Biochemist: The target is the cytochrome b5 heme-binding domain of mouse membrane-associated progesterone receptor component 2.

Target sequence: DFSLEQLRQYDGARTPRILLAVNGKVFDVTKGSKFYGPAGPYGIFAGRDASRGLATFCLDKDALRDEYDDLSDLNAVQMESVREWEMQFKEKYDYVGRLL

Starting minibinder: SNQAAREKAQARRAAKKAEKVLNEIVAIEKEEKAKGGSPEAIENLSIAKFFLQMILKGLRKMKRGYNVENAQELIKRVKALL

Backbone model:
Amino acid sequence: DFSLEQLRQYDGARTPRILLAVNGKVFDVTKGSKFYGPAGPYGIFAGRDASRGLATFCLDKDALRDEYDDLSDLNAVQMESVREWEMQFKEKYDYVGRLL
Amino acid sequence: SNQAAREKAQARRAAKKAEKVLNEIVAIEKEEKAKGGSPEAIENLSIAKFFLQMILKGLRKMKRGYNVENAQELIKRVKALL
């Protein structure tokens, strides 16, 4: 399991390993470094909780939180999107733990 | 309202663009597999396909809070990686 601080270390820059969280689950997305690495279109989420950004398709720092984001302000449609992204990430990437 | 209709039309145009790029990726993937392309190249195409499929689903459903301009930019960036 990973705290936000621990997760931040796996950003593909400090270490080659890239992790990100979706809906409280941490995934190893290292094989997708072209997309999640520092120069990739989703690089802003490397080592971060990507749930809000994916649900709202927001690629700005506005979608990032420095503390645990319980997503309590998201409406039903946005939460459906978060769950859909989680399901697809589970299928494509290795689940490596929970976000604390 | 006219704003809602404009946003829906923009989303439909973005969805057509995403579908076009998705078809291009599928064709390139087929070519790479046929010529024995590297596993890394095939994996990158698989990930590009994954993102475009998710973008297309969002655009077609017109999900509230979905930023069409950011979707268009991501489609462009994914295509540039091909």
């Amino acid at each position: 399991d990973f705290s936000l601080e621990q997760l931040r270390q796996y950003d593909g820059a400090r270490t080659p390993r890239i992790l990100l969280a979706v809906n409280g689950k941490v995934f190893d997305v290292t094989k997708g470094s072209k997309f999640y690495g520092p120069a990739g279109p989703y690089g802003i989420f490397a080592g971060r909780d990507a749930s809000r950004g994916l649900a709202t398709f927001c690629l700005d720092k506005d979608a990032l939180r420095d503390e645990y984001d319980d997503l309590s302000d998201l409406n039903a449609v946005q939460m459906e999107s978060v769950r859909e992204w989680e399901m697809q990430f589970k299928e494509k990437y290795d689940y490596v733990g929970r976000l604390l | 309202s006219n704003q809602a209709a404009r946003e829906k039309a923009q989303a439909r145009r973005a969805a057509k663009k995403a579908e076009k790029v998705l078809n291009e990726i599928v064709a390139i993937e087929k070519e790479e597999k046929a010529k024995g392309g590297s596993p890394e190249a095939i994996e990158n195409l698989s990930i590009a396909k994954f993102f475009l499929q998710m973008i297309l689903k969002g655009l077609r459903k017109m999900k509230r809070g979905y930023n069409v301009e950011n979707a268009q930019e991501l489609i462009k960036r994914v295509k540039a990686l091909l």

All structures and effects on binding here are computed, not measured.

Binder Phe51 touches target Phe35, Tyr36, Tyr42 and Trp85, while binder Leu81 touches target Lys34, Phe35 and Pro41. Is Phe51Lys with Leu81Lys neutral for binding?

Structural biologist: No, it is predicted to be very detrimental, and no reliable binding pose emerges. Charges probably suit these largely nonpolar surfaces poorly, though either replacement could be responsible.

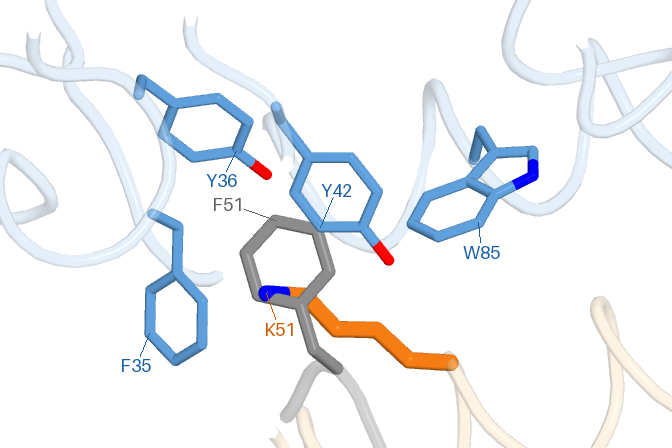
Phe51Lys beside target Phe35, Tyr36, Tyr42 and Trp85, with the old side chain gray, the new orange and the target's residues blue. The close-ups each come from a single predicted structure, whose polar contacts are dashed; only those that persist from model to model count as bonds in the text.

Biochemist: Binder Ala18 has no stable target contact. Is Ala18Ile worse than the parent sequence?

Structural biologist: No, predicted binding is equivalent. Isoleucine doesn't reach the target either, so we keep alanine.

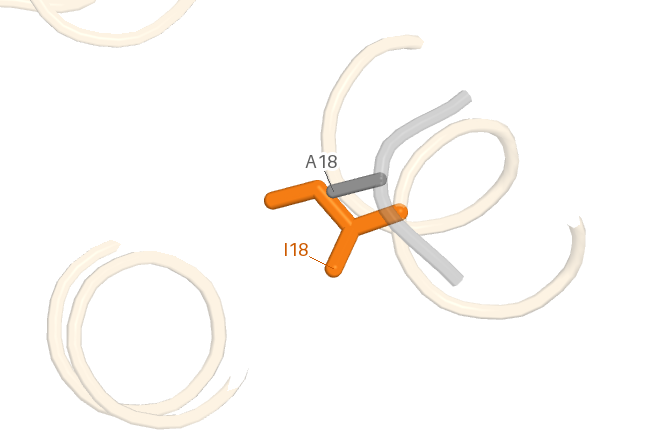
Ala18Ile, with no target residue close enough to draw.

Biochemist: Is the Glu29Ile, Phe51Leu, Gln53Asn mutant worth pursuing? Of the three, only Phe51 touches the target, at that aromatic cluster.

Structural biologist: Yes, it is predicted to bind much better and becomes the parent sequence. Leu51 retains target Phe35, Tyr42 and Trp85, and binder Arg77 gains a hydrogen bond to the target's Ala39 backbone. Leucine may fit more comfortably, but the other two replacements could contribute without touching the target.

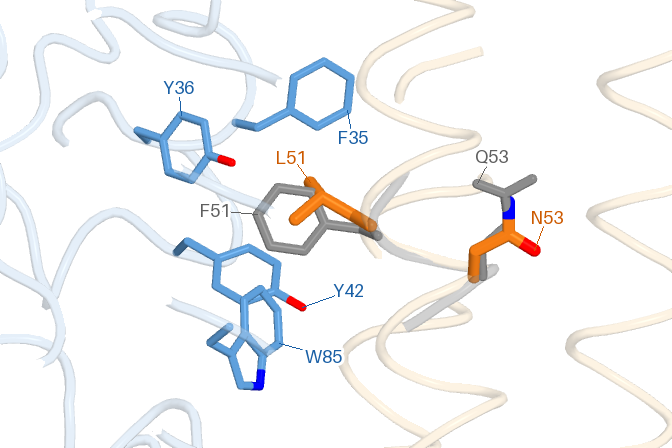
Phe51Leu and Gln53Asn, with target Phe35, Tyr36, Tyr42 and Trp85.

Biochemist: Binder Met54 lies against target Glu84, Trp85 and Gln88. Does Met54Lys improve binding?

Structural biologist: No, the prediction is far worse. Lysine forms a salt bridge with Glu84 and still touches Trp85, but loses Gln88. The ion pair apparently cannot repay the cost of a charge beside the tryptophan.

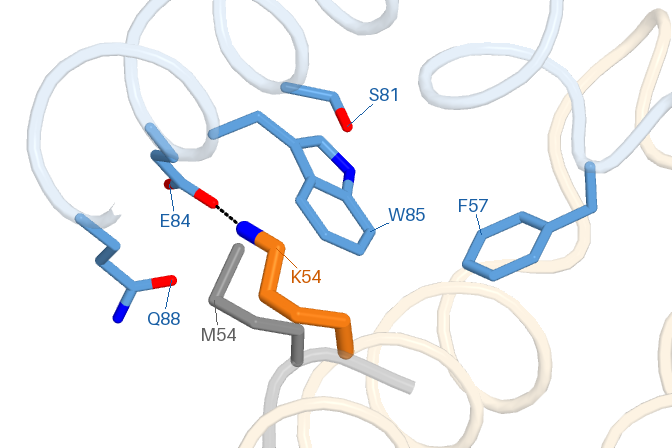
Met54Lys, with target Phe57, Ser81, Glu84, Trp85 and Gln88.

Biochemist: Binder Glu43 and Lys57 form salt bridges with target Lys31 and Glu84 respectively, and binder Tyr66 touches target Phe57. Are Glu43Lys, Lys57Arg and Tyr66Met together neutral?

Structural biologist: Yes, neutral in the model, so they are left behind. Lys43 hydrogen-bonds to Lys31's backbone, Arg57 and Met66 only graze the target, and binder Lys61 pairs with Glu84. The original salt bridges seem replaceable.

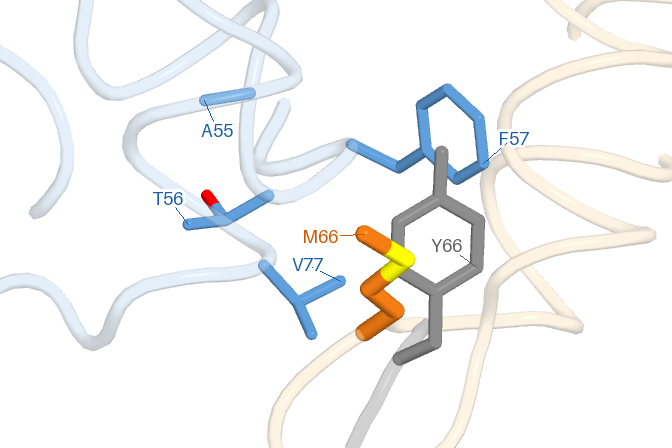
Tyr66Met, with target Ala55, Thr56, Phe57 and Val77.

Biochemist: Binder Ile47 rests on target Lys31 and Phe35. Is Ile47Leu worse than the parent sequence?

Structural biologist: Yes, predicted binding is much worse. Leucine keeps Phe35 but trades Lys31 for target Gly32, and binder Ser46 and Arg77 lose hydrogen bonds to the target. Both isomers are hydrophobic, so shape probably matters here.

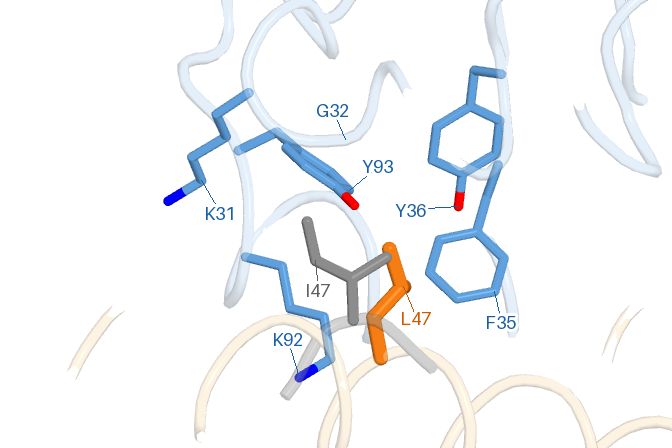
Ile47Leu, with target Lys31, Gly32, Phe35, Tyr36, Lys92 and Tyr93.

Biochemist: Is Lys57Ala with Leu81Phe worth pursuing? The lysine pairs with target Glu84, and the leucine touches target Lys34, Phe35 and Pro41.

Structural biologist: No, it is expected to bind far worse. Ala57 loses contact, although binder Lys61 again takes up Glu84. Phe81 adds target Gly40, while binder Arg77 loses its hydrogen bonds to that loop. The ring may crowd the loop, but its effect isn't isolated.

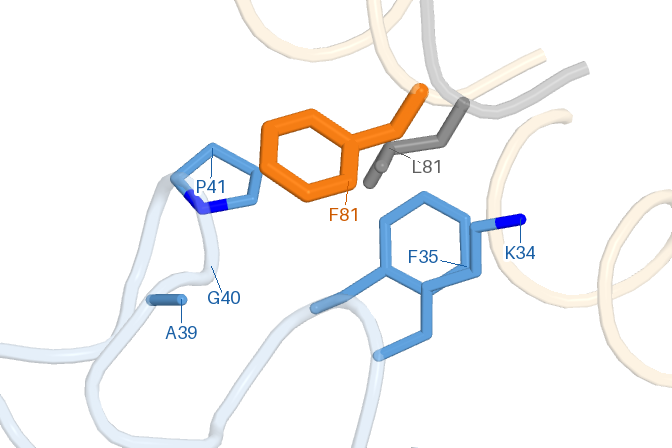
Leu81Phe, with target Lys34, Phe35, Ala39, Gly40 and Pro41.

Biochemist: Binder Gly65 makes no lasting target contact. Does Gly65Ile improve binding?

Structural biologist: Yes, the model favors it, and it joins the parent sequence. Isoleucine meets target Phe57, and binder Asn67 hydrogen-bonds to the target's Thr56 backbone. Covering the ring with a nonpolar side chain probably helps.

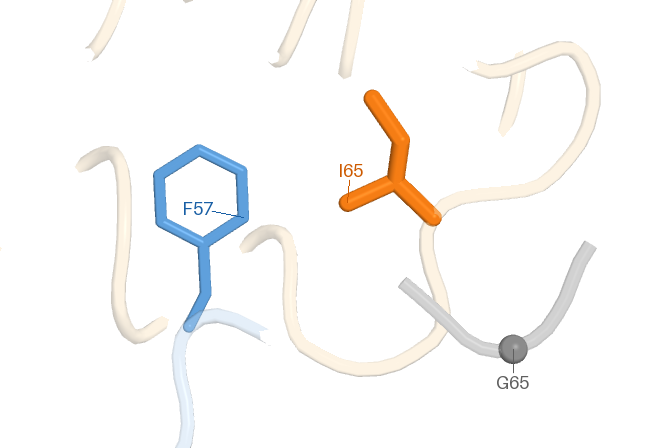
Gly65Ile beside target Phe57, with the old binder laid onto the new pose.

Biochemist: Is combining Ala18Ile, Lys57Ile and Glu73Ala neutral? Only Lys57 engages the target, through Glu84.

Structural biologist: No, it is predicted to be detrimental. None of the new side chains holds a contact, the salt bridge goes, and binder Asn70 and Ala71 leave target Phe57. The blame can't be assigned to one replacement.

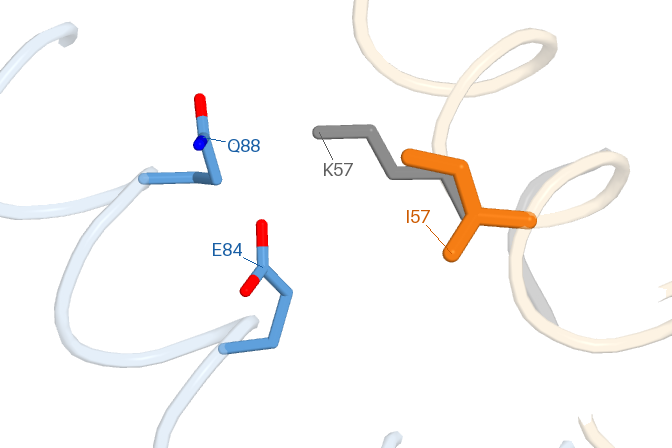
Lys57Ile, with target Glu84 and Gln88.

Biochemist: Binder Ala18 still sits clear of the target. Is Ala18Ile alone worse than the current parent sequence?

Structural biologist: Yes, this time it is computed to be worse. Ile18 makes no target contact, yet binder Asn67 and Asn70 lose target Phe57. The effect looks indirect and dependent on the surrounding sequence.

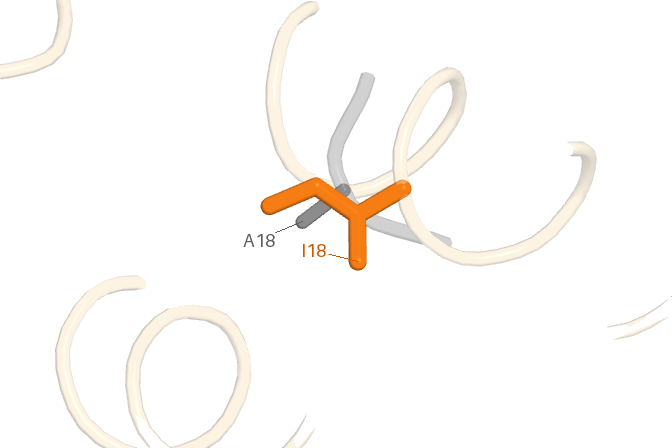
Ala18Ile, with no target residue within drawing range.

Biochemist: Binder Met54 touches target Glu84, Trp85 and Gln88, Lys57 pairs with that glutamate, and Leu81 touches target Phe35 and Pro41. Is the Met54Ser, Lys57Ser, Leu81Val mutant worth pursuing?

Structural biologist: No, predicted binding falls sharply. Ser54 keeps only Trp85, Ser57 hydrogen-bonds to Glu84, and Val81 keeps both partners and adds target Lys34. Losing nonpolar bulk at 54 is one plausible cause.

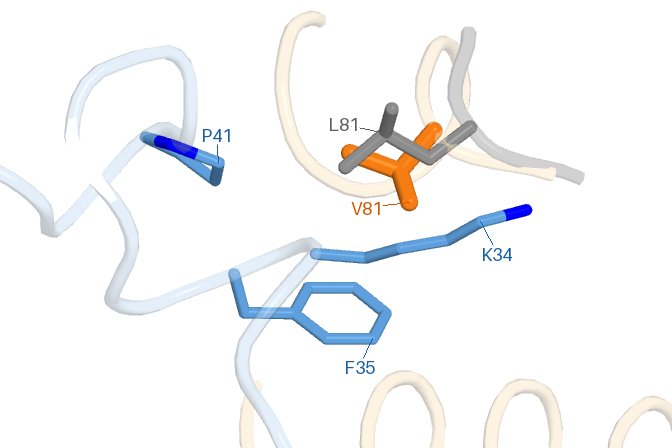
Leu81Val, with target Lys34, Phe35 and Pro41.

Biochemist: Neither Lys17 nor Ile42 of the binder has a stable target contact. Does Lys17Thr with Ile42Glu improve binding?

Structural biologist: Yes, greatly, according to the prediction, and this becomes the parent sequence. The pose shifts, bringing in the binder's first helix. Thr17 hydrogen-bonds to the backbone of target Phe57 and touches Phe57 and Leu59. Binder Gln10, Ala18 and Val21 reach target Gln78, Phe57 and Tyr42 respectively, while binder Lys57 loses its salt bridge. Glu42 makes no contact, but either replacement could drive the shift.

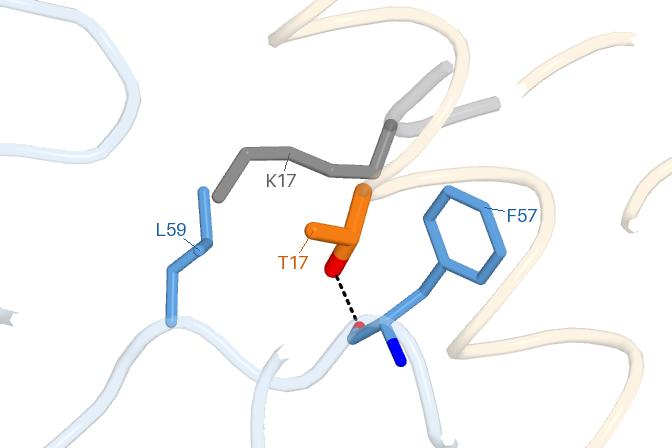
Lys17Thr beside target Phe57 and Leu59, with the old binder laid onto the new pose.

Biochemist: Now binder Ala18 touches target Phe57, and binder Met54 touches target Trp85 and Gln88. Is Ala18Val with Met54Leu neutral?

Structural biologist: Yes, predicted binding is about the same, so neither is kept. Both retain their partners, suggesting that these sites accept similar nonpolar side chains.

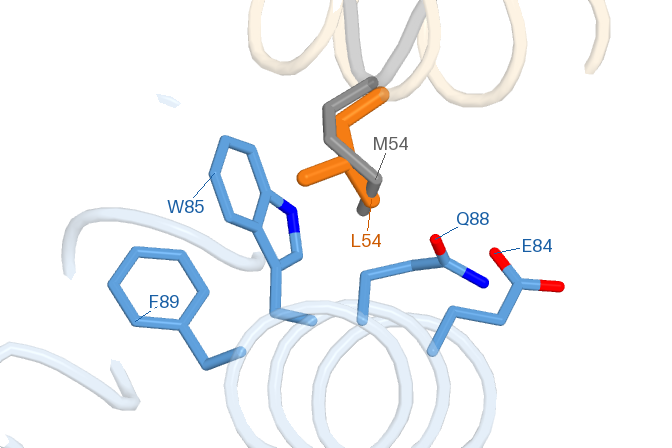
Met54Leu, with target Glu84, Trp85, Gln88 and Phe89.

Biochemist: Binder Leu51 sits against target Phe35, Tyr42 and Trp85. Is Leu51Gln worse than the parent sequence?

Structural biologist: Yes, it is modelled as worse. Glutamine hydrogen-bonds to target Tyr36 and Tyr42 but loses Phe35. Those bonds probably don't compensate for taking a polar amide out of water.

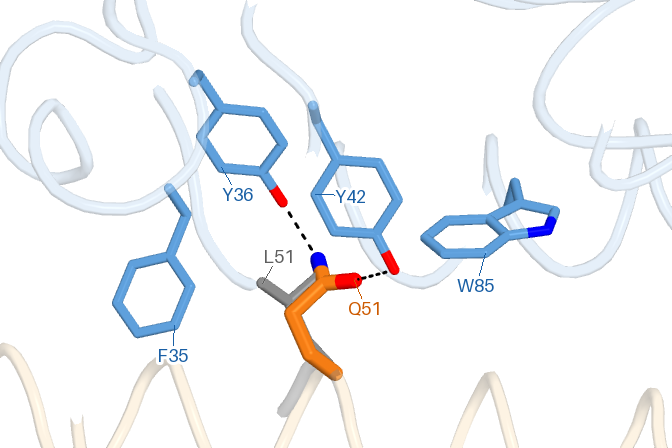
Leu51Gln, with target Phe35, Tyr36, Tyr42 and Trp85.

Biochemist: Binder Glu7 grazes target Asn75, Thr17 holds target Phe57 and Leu59, and Glu32 pairs with target Lys34. Is the Glu7Arg, Thr17Ser, Glu32Arg mutant worth pursuing?

Structural biologist: No, it is predicted to bind worse. Arg7 still only grazes Asn75. Ser17 keeps the hydrogen bond but stops packing against Phe57, and Arg32 loses the salt bridge. The missing methyl group and the reversed charge near Lys34 could each contribute.

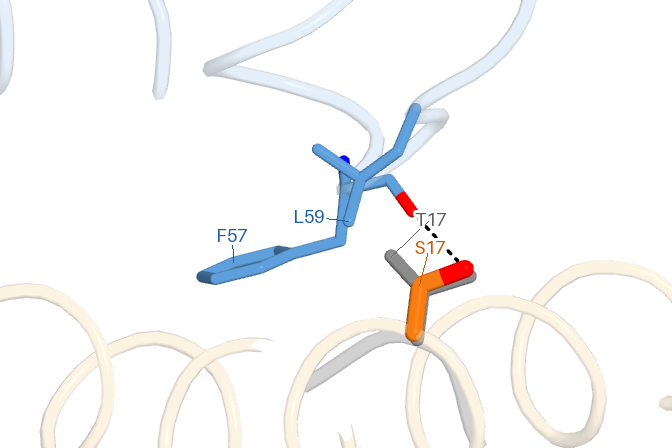
Thr17Ser, with target Phe57 and Leu59.

Biochemist: Binder Ala18 and Ile55 touch target Phe57, and binder Ser46 hydrogen-bonds to target Lys92. Do Ala18Ile, Ser46Asp and Ile55Leu together improve binding?

Structural biologist: No, the prediction is about the same, and the parent sequence stays. Ile18 and Leu55 keep Phe57, and Asp46 forms a salt bridge with Lys92, perhaps worth little more than the hydrogen bond it replaces.

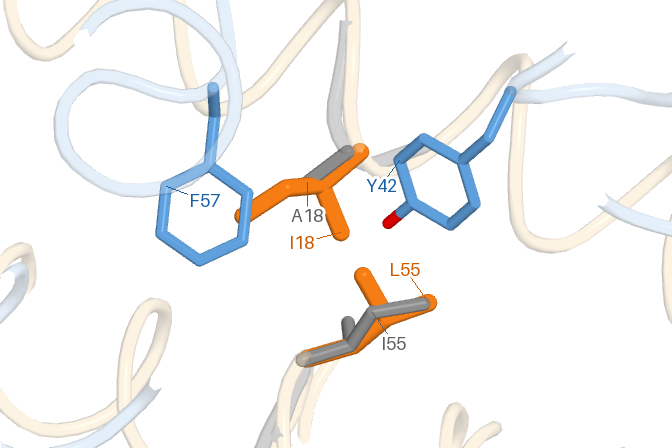
Ile55Leu and Ala18Ile, with target Tyr42 and Phe57.

Biochemist: Binder Thr17 holds target Phe57 and Leu59, Ile47 touches target Lys31 and Phe35, and Tyr66 brushes target Asn75 and Val77. Are Thr17Met, Ile47Trp and Tyr66Met together neutral?

Structural biologist: No, they are predicted to be strongly detrimental. Met17 touches target Cys58 and Leu59 but loses the hydrogen bond, and Met66 makes no contact. Trp47 spreads onto target Gly32, Tyr36, Lys92 and Tyr93, while binder Glu43 loses its salt bridge. Tryptophan may be too bulky, though the lost hydrogen bond could also matter.

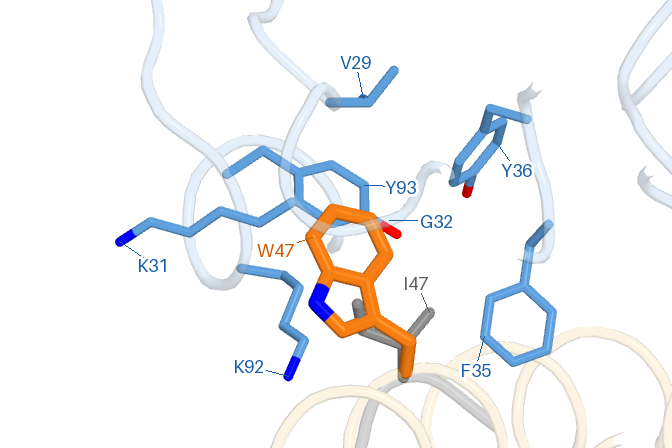
Ile47Trp, with target Val29, Lys31, Gly32, Phe35, Tyr36, Lys92 and Tyr93.

Biochemist: Which design is best overall?

Structural biologist: The one carrying Lys17Thr, Glu29Ile, Ile42Glu, Phe51Leu, Gln53Asn and Gly65Ile. It has a confidently modelled interface and is predicted to bind far better than the starting design.

Final sequence: SNQAAREKAQARRAAKTAEKVLNEIVAIIKEEKAKGGSPEAEENLSIAKFLLNMILKGLRKMKRIYNVENAQELIKRVKALL

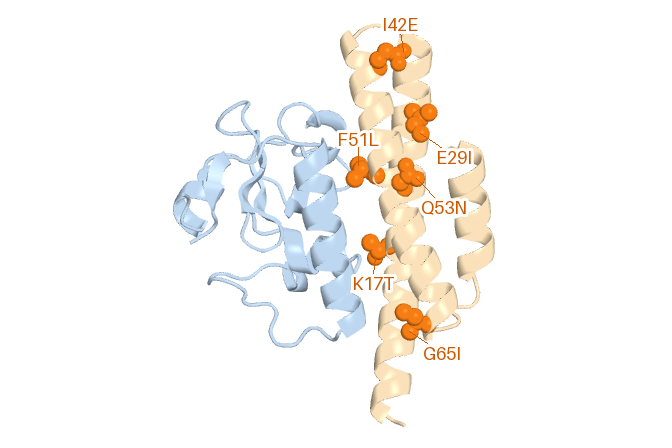
The final complex, with the target pale blue, the binder pale orange and side chains that differ from the start as orange spheres.

Biochemist: What does this target want from a binder?

Structural biologist: The predictions favor nonpolar cover for the target's Phe35, Tyr42, Phe57 and Trp85. On the binder, that means isoleucine at 47, leucine at 51, methionine or leucine at 54, and aliphatic side chains at 18 and 55. Binder Phe50, never varied, covers target Phe89 and Tyr93, while Ile65 ends up against target Val77. Threonine suits binder position 17, offering both packing and a hydrogen bond at target Phe57.

Around this core, binder Glu31 and Glu32 pair with target Lys34, and binder Lys61 with target Glu80 and Glu84. The predictions argue against polar or charged side chains at binder 51 and 54, even when they gain a hydrogen bond or salt bridge, and against changing the shape of Ile47.